User: An arginine stands on a strand of this target, an Smr domain-containing protein from grasses (Poaceae), beside a patch of hydrophobic side chains. What suits that surface in a 93-residue minibinder?

Target: SQFQMPELQGLIQEQNPAIDLCGLHASEAMHVLNNELNNRRKIARSTGRRLQAIIISNPRTPARLTAAIEQYLLEHGLQYTQAQPGLFRVLLQ

Starting binder: DANLSEKEIEQIQLAVLQVLFNYYKKKRGSLSPEFLKAILAHMAEFLFDIVVEELGNVPKKIKEFFEELLNVFKNGSDEEFEKFMEEVEKILQ

Folding the sequences together gives this model.
Amino acid sequence: SQFQMPELQGLIQEQNPAIDLCGLHASEAMHVLNNELNNRRKIARSTGRRLQAIIISNPRTPARLTAAIEQYLLEHGLQYTQAQPGLFRVLLQ
Amino acid sequence: DANLSEKEIEQIQLAVLQVLFNYYKKKRGSLSPEFLKAILAHMAEFLFDIVVEELGNVPKKIKEFFEELLNVFKNGSDEEFEKFMEEVEKILQ
Repeated sequence: SQFQMPELQGLIQEQNPAIDLCGLHASEAMHVLNNELNNRRKIARSTGRRLQAIIISNPRTPARLTAAIEQYLLEHGLQYTQAQPGLFRVLLQ
Repeated sequence: DANLSEKEIEQIQLAVLQVLFNYYKKKRGSLSPEFLKAILAHMAEFLFDIVVEELGNVPKKIKEFFEELLNVFKNGSDEEFEKFMEEVEKILQ
């Protein structure tokens, strides 16, 4: 495909890969996560782009919330890695 | 072919720095320096993937720029990180 510099600069500047769950109670965190992932999956489908998200919870996040996040990703068939406590990288299509 | 001018390379670098700095500024003081560095490293990797996808053949200066970012975020002390982000702020003025 043909490269266009203003389009690349704009594409980079539009990026907000972080889904920030820090400071949220578990039910609120899962609601935000669901909404954010659904919105980004819609964008990925409409643009044909593979997108990524970085899910951020506090590294001292209770094991229950961490498990809920992982269960959510597994149930929705999303490819992910947990890079460290409190940080997931997710591939969206 | 990705034969970018010096000005075009700078535009990409500034766009990347702006995204990283915006997150840093939003979250400094509420996240530990160690956790913030980890997040910024992953954001930098995400942004690099976008640049690679769009350019195909990434100029050496851009590769070295991302290597420096990752080195500061992954290997830098908290003091080196904070000094680096102060320099980024000056660059973005």

Model: In the starting model, binder helix 1 lies against the target's helix, while binder helix 2 crosses its strands, including that arginine, R89. Every structure and verdict here comes from computational prediction, not from an assay.

User: Should I12F, in binder helix 1, go into affinity maturation?

Model: Optional; predicted binding seems unaffected. Phenylalanine keeps the contacts with target M5 and L8 and adds target I12, which binder A15 and V16 give up. The trade may even out, and isoleucine stays.

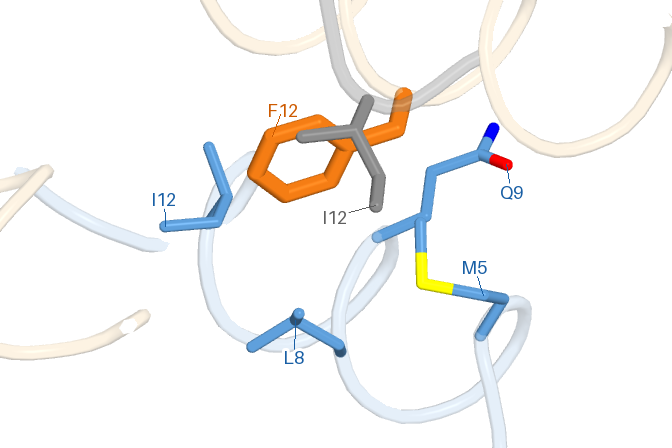
Close-up of I12F with target M5, L8, Q9 and I12, the old side chain in gray, the new in orange and the target in blue. Dashes in these pictures mark polar contacts in a single prediction; a bond that most other predictions lack is treated as absent in the text.

User: Tighter or looser binding after L4Y, in the binder's opening loop?

Model: Tighter, as predicted. Leucine has no steady contact, whereas tyrosine rests on target M5, and binder I12 gains target Q9 and I12. Aromatic rings pair well with methionine, which may explain the gain. Y4 carries forward.

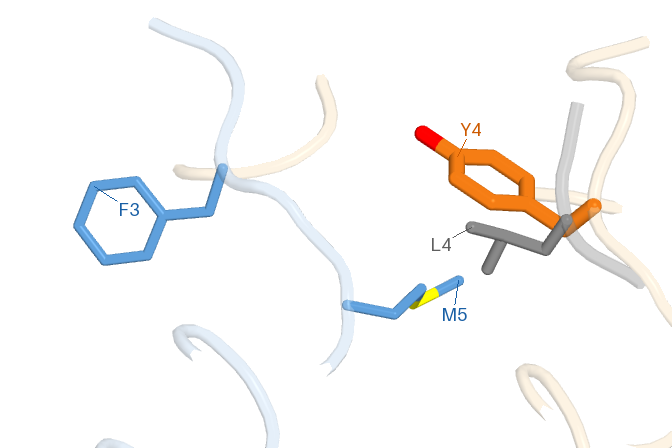
L4Y with target F3 and M5.

User: Is F46Q, in helix 2, a downgrade from the best design so far?

Model: Yes, a large predicted downgrade. Phenylalanine covers target Q15, P17 and Q52; glutamine keeps only Q52, and binder D49 loses its salt bridge to target R89. A polar amide probably covers the proline poorly.

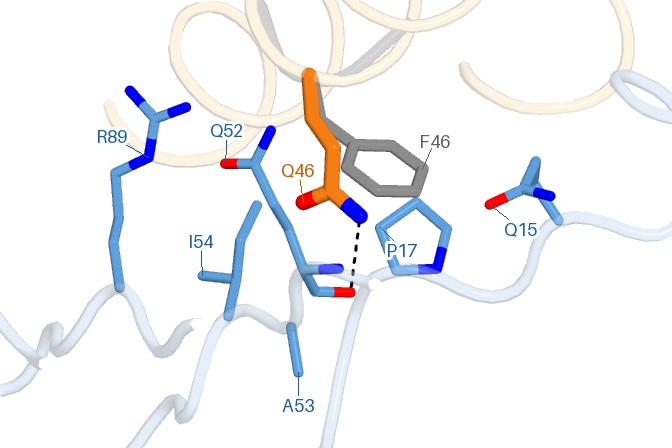
F46Q with target Q15, P17, Q52, I54 and R89.

User: Would the variant with L14K, I39F and F46V be preferred?

Model: Yes, it is predicted to bind better. In helix 2, F39 spreads over target A18, I54 and I56, where isoleucine meets I56 and L87. V46 stays nonpolar, keeping target P17 and Q52 and trading Q15 for I54. Position 14, in helix 1, has no steady contact either way, and binder Y23 moves its hydrogen bond from target D20 to N16. Fuller coverage of the strands may help, though no edit is isolated. All three carry forward.

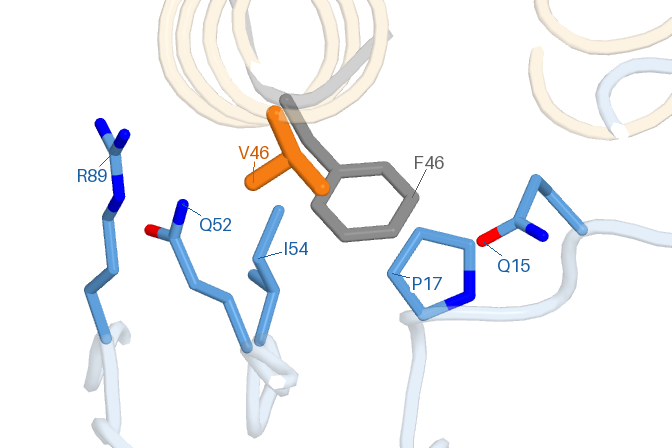
F46V with target Q15, P17, Q52, I54 and R89.

User: How do Y4L, F39I, I50L and K61E alter the interaction?

Model: They leave its predicted strength about the same. L4 trades target M5 for F3, I39 keeps only target I56, and L50, in helix 2, trades target Q15 for I12. Position 61, in helix 3, stays off the interface. Binder Y23 regains target D20 and I56, perhaps offsetting the losses. Nothing is kept.

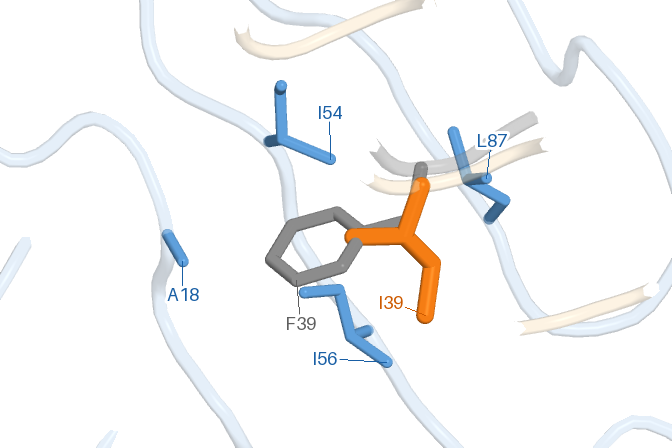
F39I with target A18, I54, I56 and L87.

User: Should A15I, L31I, A38E and V46F go into maturation?

Model: No; they seem to undermine predicted binding severely. In helix 1, I15 meets target Q9 instead of I12 and Q13, and binder Y4 and E8 leave target M5. F46 gains target Q15 but loses Q52 and I54. E38, in helix 2, hydrogen-bonds to target Q84, while loop position 31 remains marginal. Bulk at 15 may displace helix 1, but the blame cannot be separated.

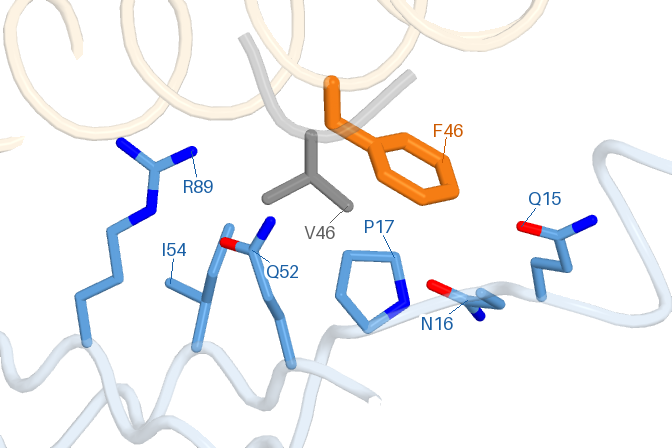
V46F with target Q15, P17, Q52 and I54.

User: Tighter or looser after M43W, in helix 2?

Model: Much looser, by prediction. Methionine lies on target P17 and I54; tryptophan keeps I54 but trades P17 for L11. Hydrogen bonds from binder Y23 to target N16 and binder H42 to target R89 disappear. The rigid indole probably cannot fit where a flexible chain does.

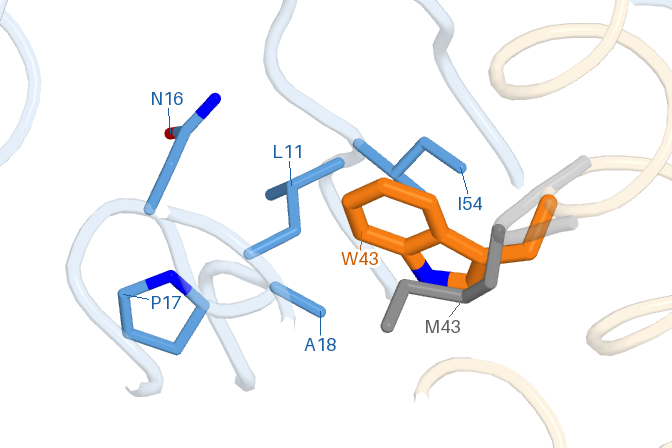
M43W with target L11, P17 and I54.

User: Is the variant with Y4F, H42T, I50L and E53Q a downgrade?

Model: No, a predicted upgrade. F4 keeps target M5 without needing a hydroxyl. In helix 2, T42 gives up histidine's contacts with target A83 and L87 and its hydrogen bond to R89, and sits against I54 and R89. L50 adds target I12 to L11 and Q15, while position 53 stays peripheral. Binder F39 gains target L87 and V46 gains R89, so the smaller threonine may let its neighbors settle. Credit is shared, and this becomes the best design so far.

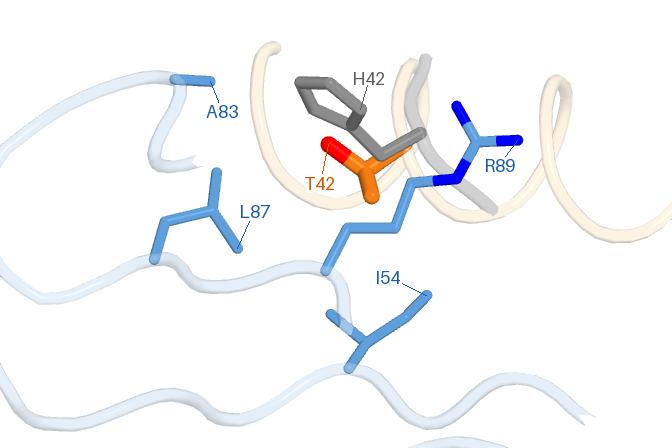
H42T with target I54, A83, L87 and R89.

User: Would F4K, F35E, F39W and E45H together be preferred?

Model: No, the best design so far is predicted to bind far better. K4 leaves target M5. In helix 2, E35 forms a salt bridge with target R60 but abandons phenylalanine's contacts with I56, Q84, G86 and L87. W39 loses target A18 and I54, and H45 touches target R89 without glutamate's salt bridge. The new charge pair probably cannot repay so much lost packing.

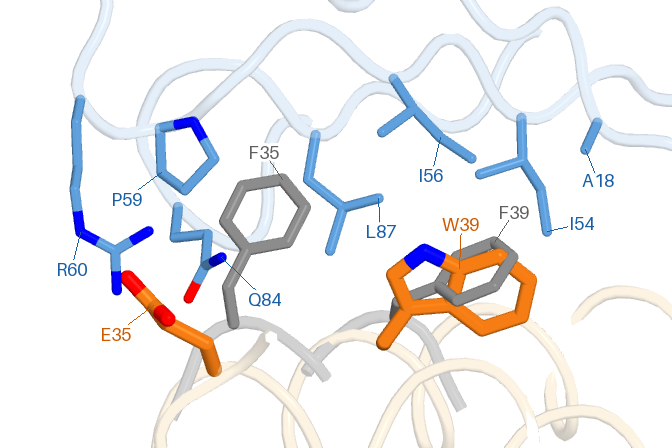
F35E and F39W with target A18, I54, I56, R60 and L87.

User: How do I12D, F39W and L47I alter the interaction?

Model: The predicted interaction is diminished. D12 only grazes the target helix that isoleucine lies along, W39 keeps only target I56, and I47, in helix 2, loses target Q15. A carboxylate likely suits that greasy helix poorly, though any of these edits may contribute.

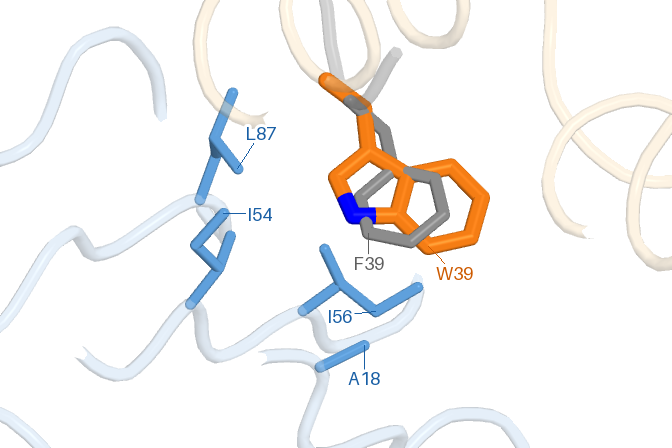
F39W with target A18, I54, I56 and L87.

User: Should E54L, in helix 2, go into maturation?

Model: Optional; predicted binding seems unchanged. Leucine keeps glutamate's contacts with target F3, L8 and L11 but loses the salt bridge to R49. That bridge looks dispensable, perhaps because leucine suits the nonpolar neighbors. E54 stays.

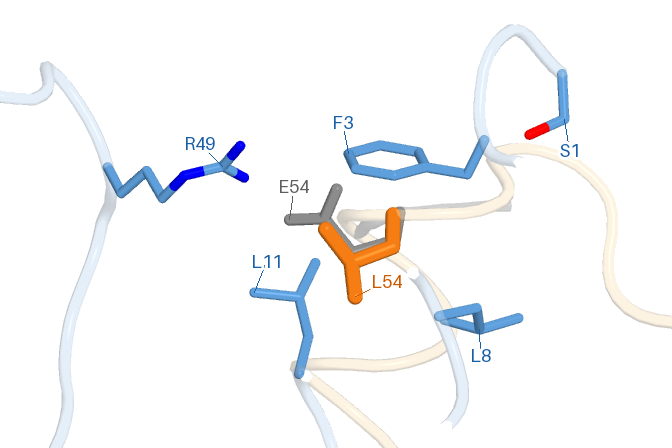
E54L with target F3, L8, L11 and R49.

User: Tighter or looser after F4L, Q13R, F39I and Q53E?

Model: Looser, in the prediction. L4 leaves target M5, and I39 retains only target I56. E53 hydrogen-bonds to the backbone of target R50, while position 13, in helix 1, has no steady contact. Lost aromatic packing is a plausible cause, but the same residues at 4 and 39 appear in an earlier neutral variant, so context seems to matter.

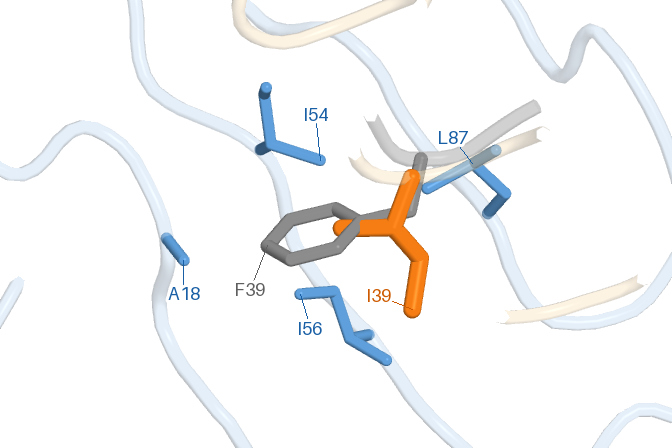
F39I with target A18, I54, I56 and L87.

User: Is I12V a downgrade?

Model: No, essentially a lateral move in predicted binding. Valine loses target Q9 and I12 but keeps M5 and L8. As with phenylalanine, nonpolar contact with those residues appears sufficient. Isoleucine stays.

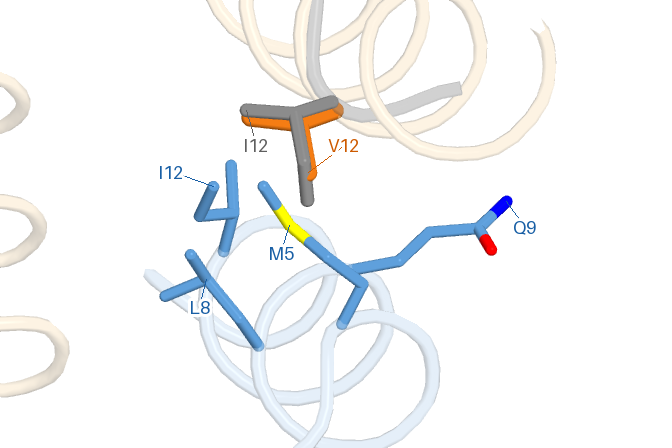
I12V with target M5, L8, Q9 and I12.

User: Would the variant with F4M, S30I, L50V and E54R be preferred?

Model: No, the best design so far is expected to bind better. M4 only brushes target M5, the shorter V50 loses target I12, and loop position 30 stays clear. R54 switches the salt bridge from target R49 to E7, losing F3 and L11. Thinner packing along the target helix may be the cost.

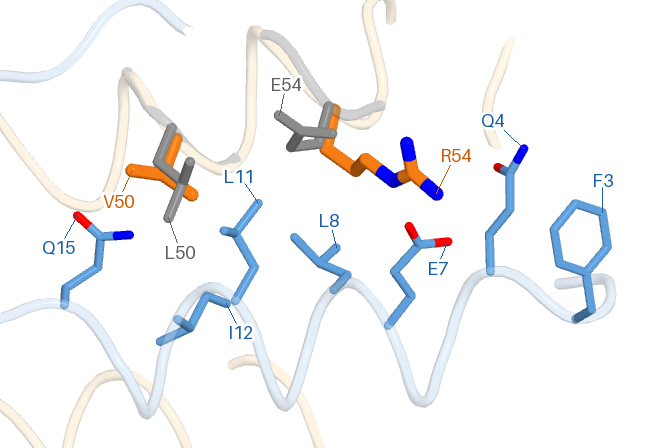
E54R and L50V with target F3, E7, L8, L11, I12 and Q15.

User: How do V19Y, T42I and V46N alter the interaction?

Model: The predicted interaction is greatly diminished. Y19, in helix 1, adds a hydrogen bond to the backbone of target Q15, and I42 adds target L87. N46 hydrogen-bonds to target R89 but loses valine's packing on P17, Q52 and I54. This echoes F46Q, though the amide is not isolated here and helix 1 also sheds contacts.

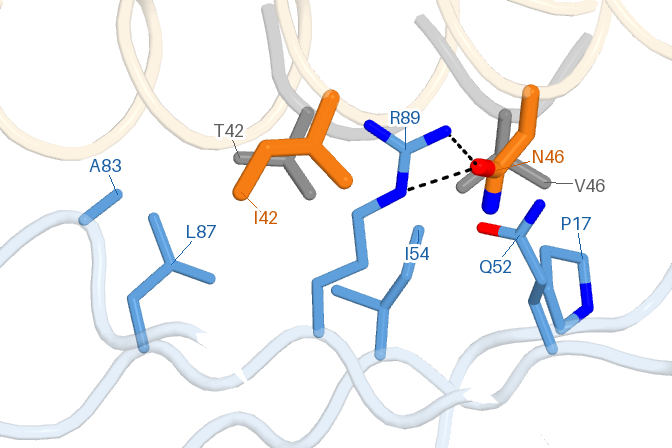
V46N and T42I with target P17, Q52, I54, L87 and R89.

User: Should A38V, M43F and D49Q, all in helix 2, go into maturation?

Model: No; they seem to undermine predicted binding. V38 sits more firmly on target Q84 and L87, but F43 loses target I54, and Q49 replaces the salt bridge to target R89 with a hydrogen bond. A ring at 43, the lost charge, or both may be responsible.

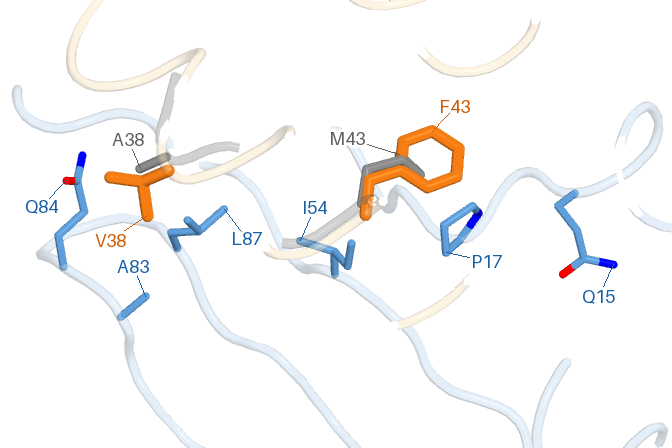
M43F and A38V with target P17, I54, Q84 and L87.

User: Which design is best overall, and what does this target want?

Model: The design carrying L4F, L14K, I39F, H42T, F46V, I50L and E53Q, which has a confidently modelled interface and is predicted to bind far better than the start: DANFSEKEIEQIQKAVLQVLFNYYKKKRGSLSPEFLKAFLATMAEVLFDLVVQELGNVPKKIKEFFEELLNVFKNGSDEEFEKFMEEVEKILQ

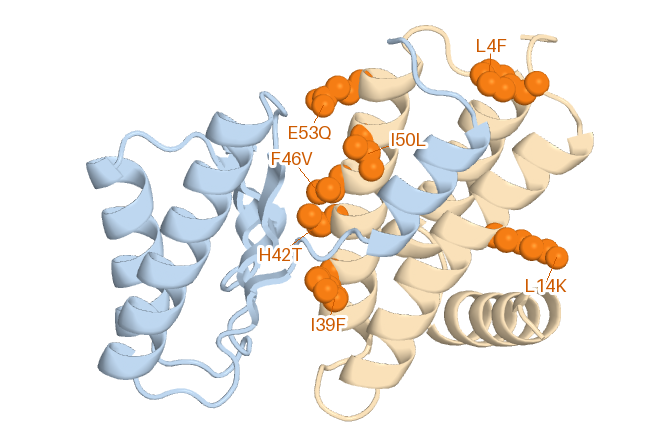
The final complex, with the target in pale blue, the binder in pale orange and side chains that differ from the start as orange spheres.

Along the target's helix, the predictions favor an aromatic ring at binder position 4 against target M5, a nonpolar side chain of adaptable size at 12, and leucine at 50. Binder position 54 accepts glutamate or leucine.

Across target P17, A18, I54, I56 and L87, they favor binder F35 and F39, a small T42, a flexible M43 and a nonpolar V46, with binder E45 and D49 pairing with target R89. Much of this rests on combined edits.

The clearest things to avoid are glutamine at binder position 46 and tryptophan at 43. With less certainty, the predictions also disfavor charges at 4, 12 and 35, tryptophan at 39, and giving up hydrophobic packing for a new polar bond.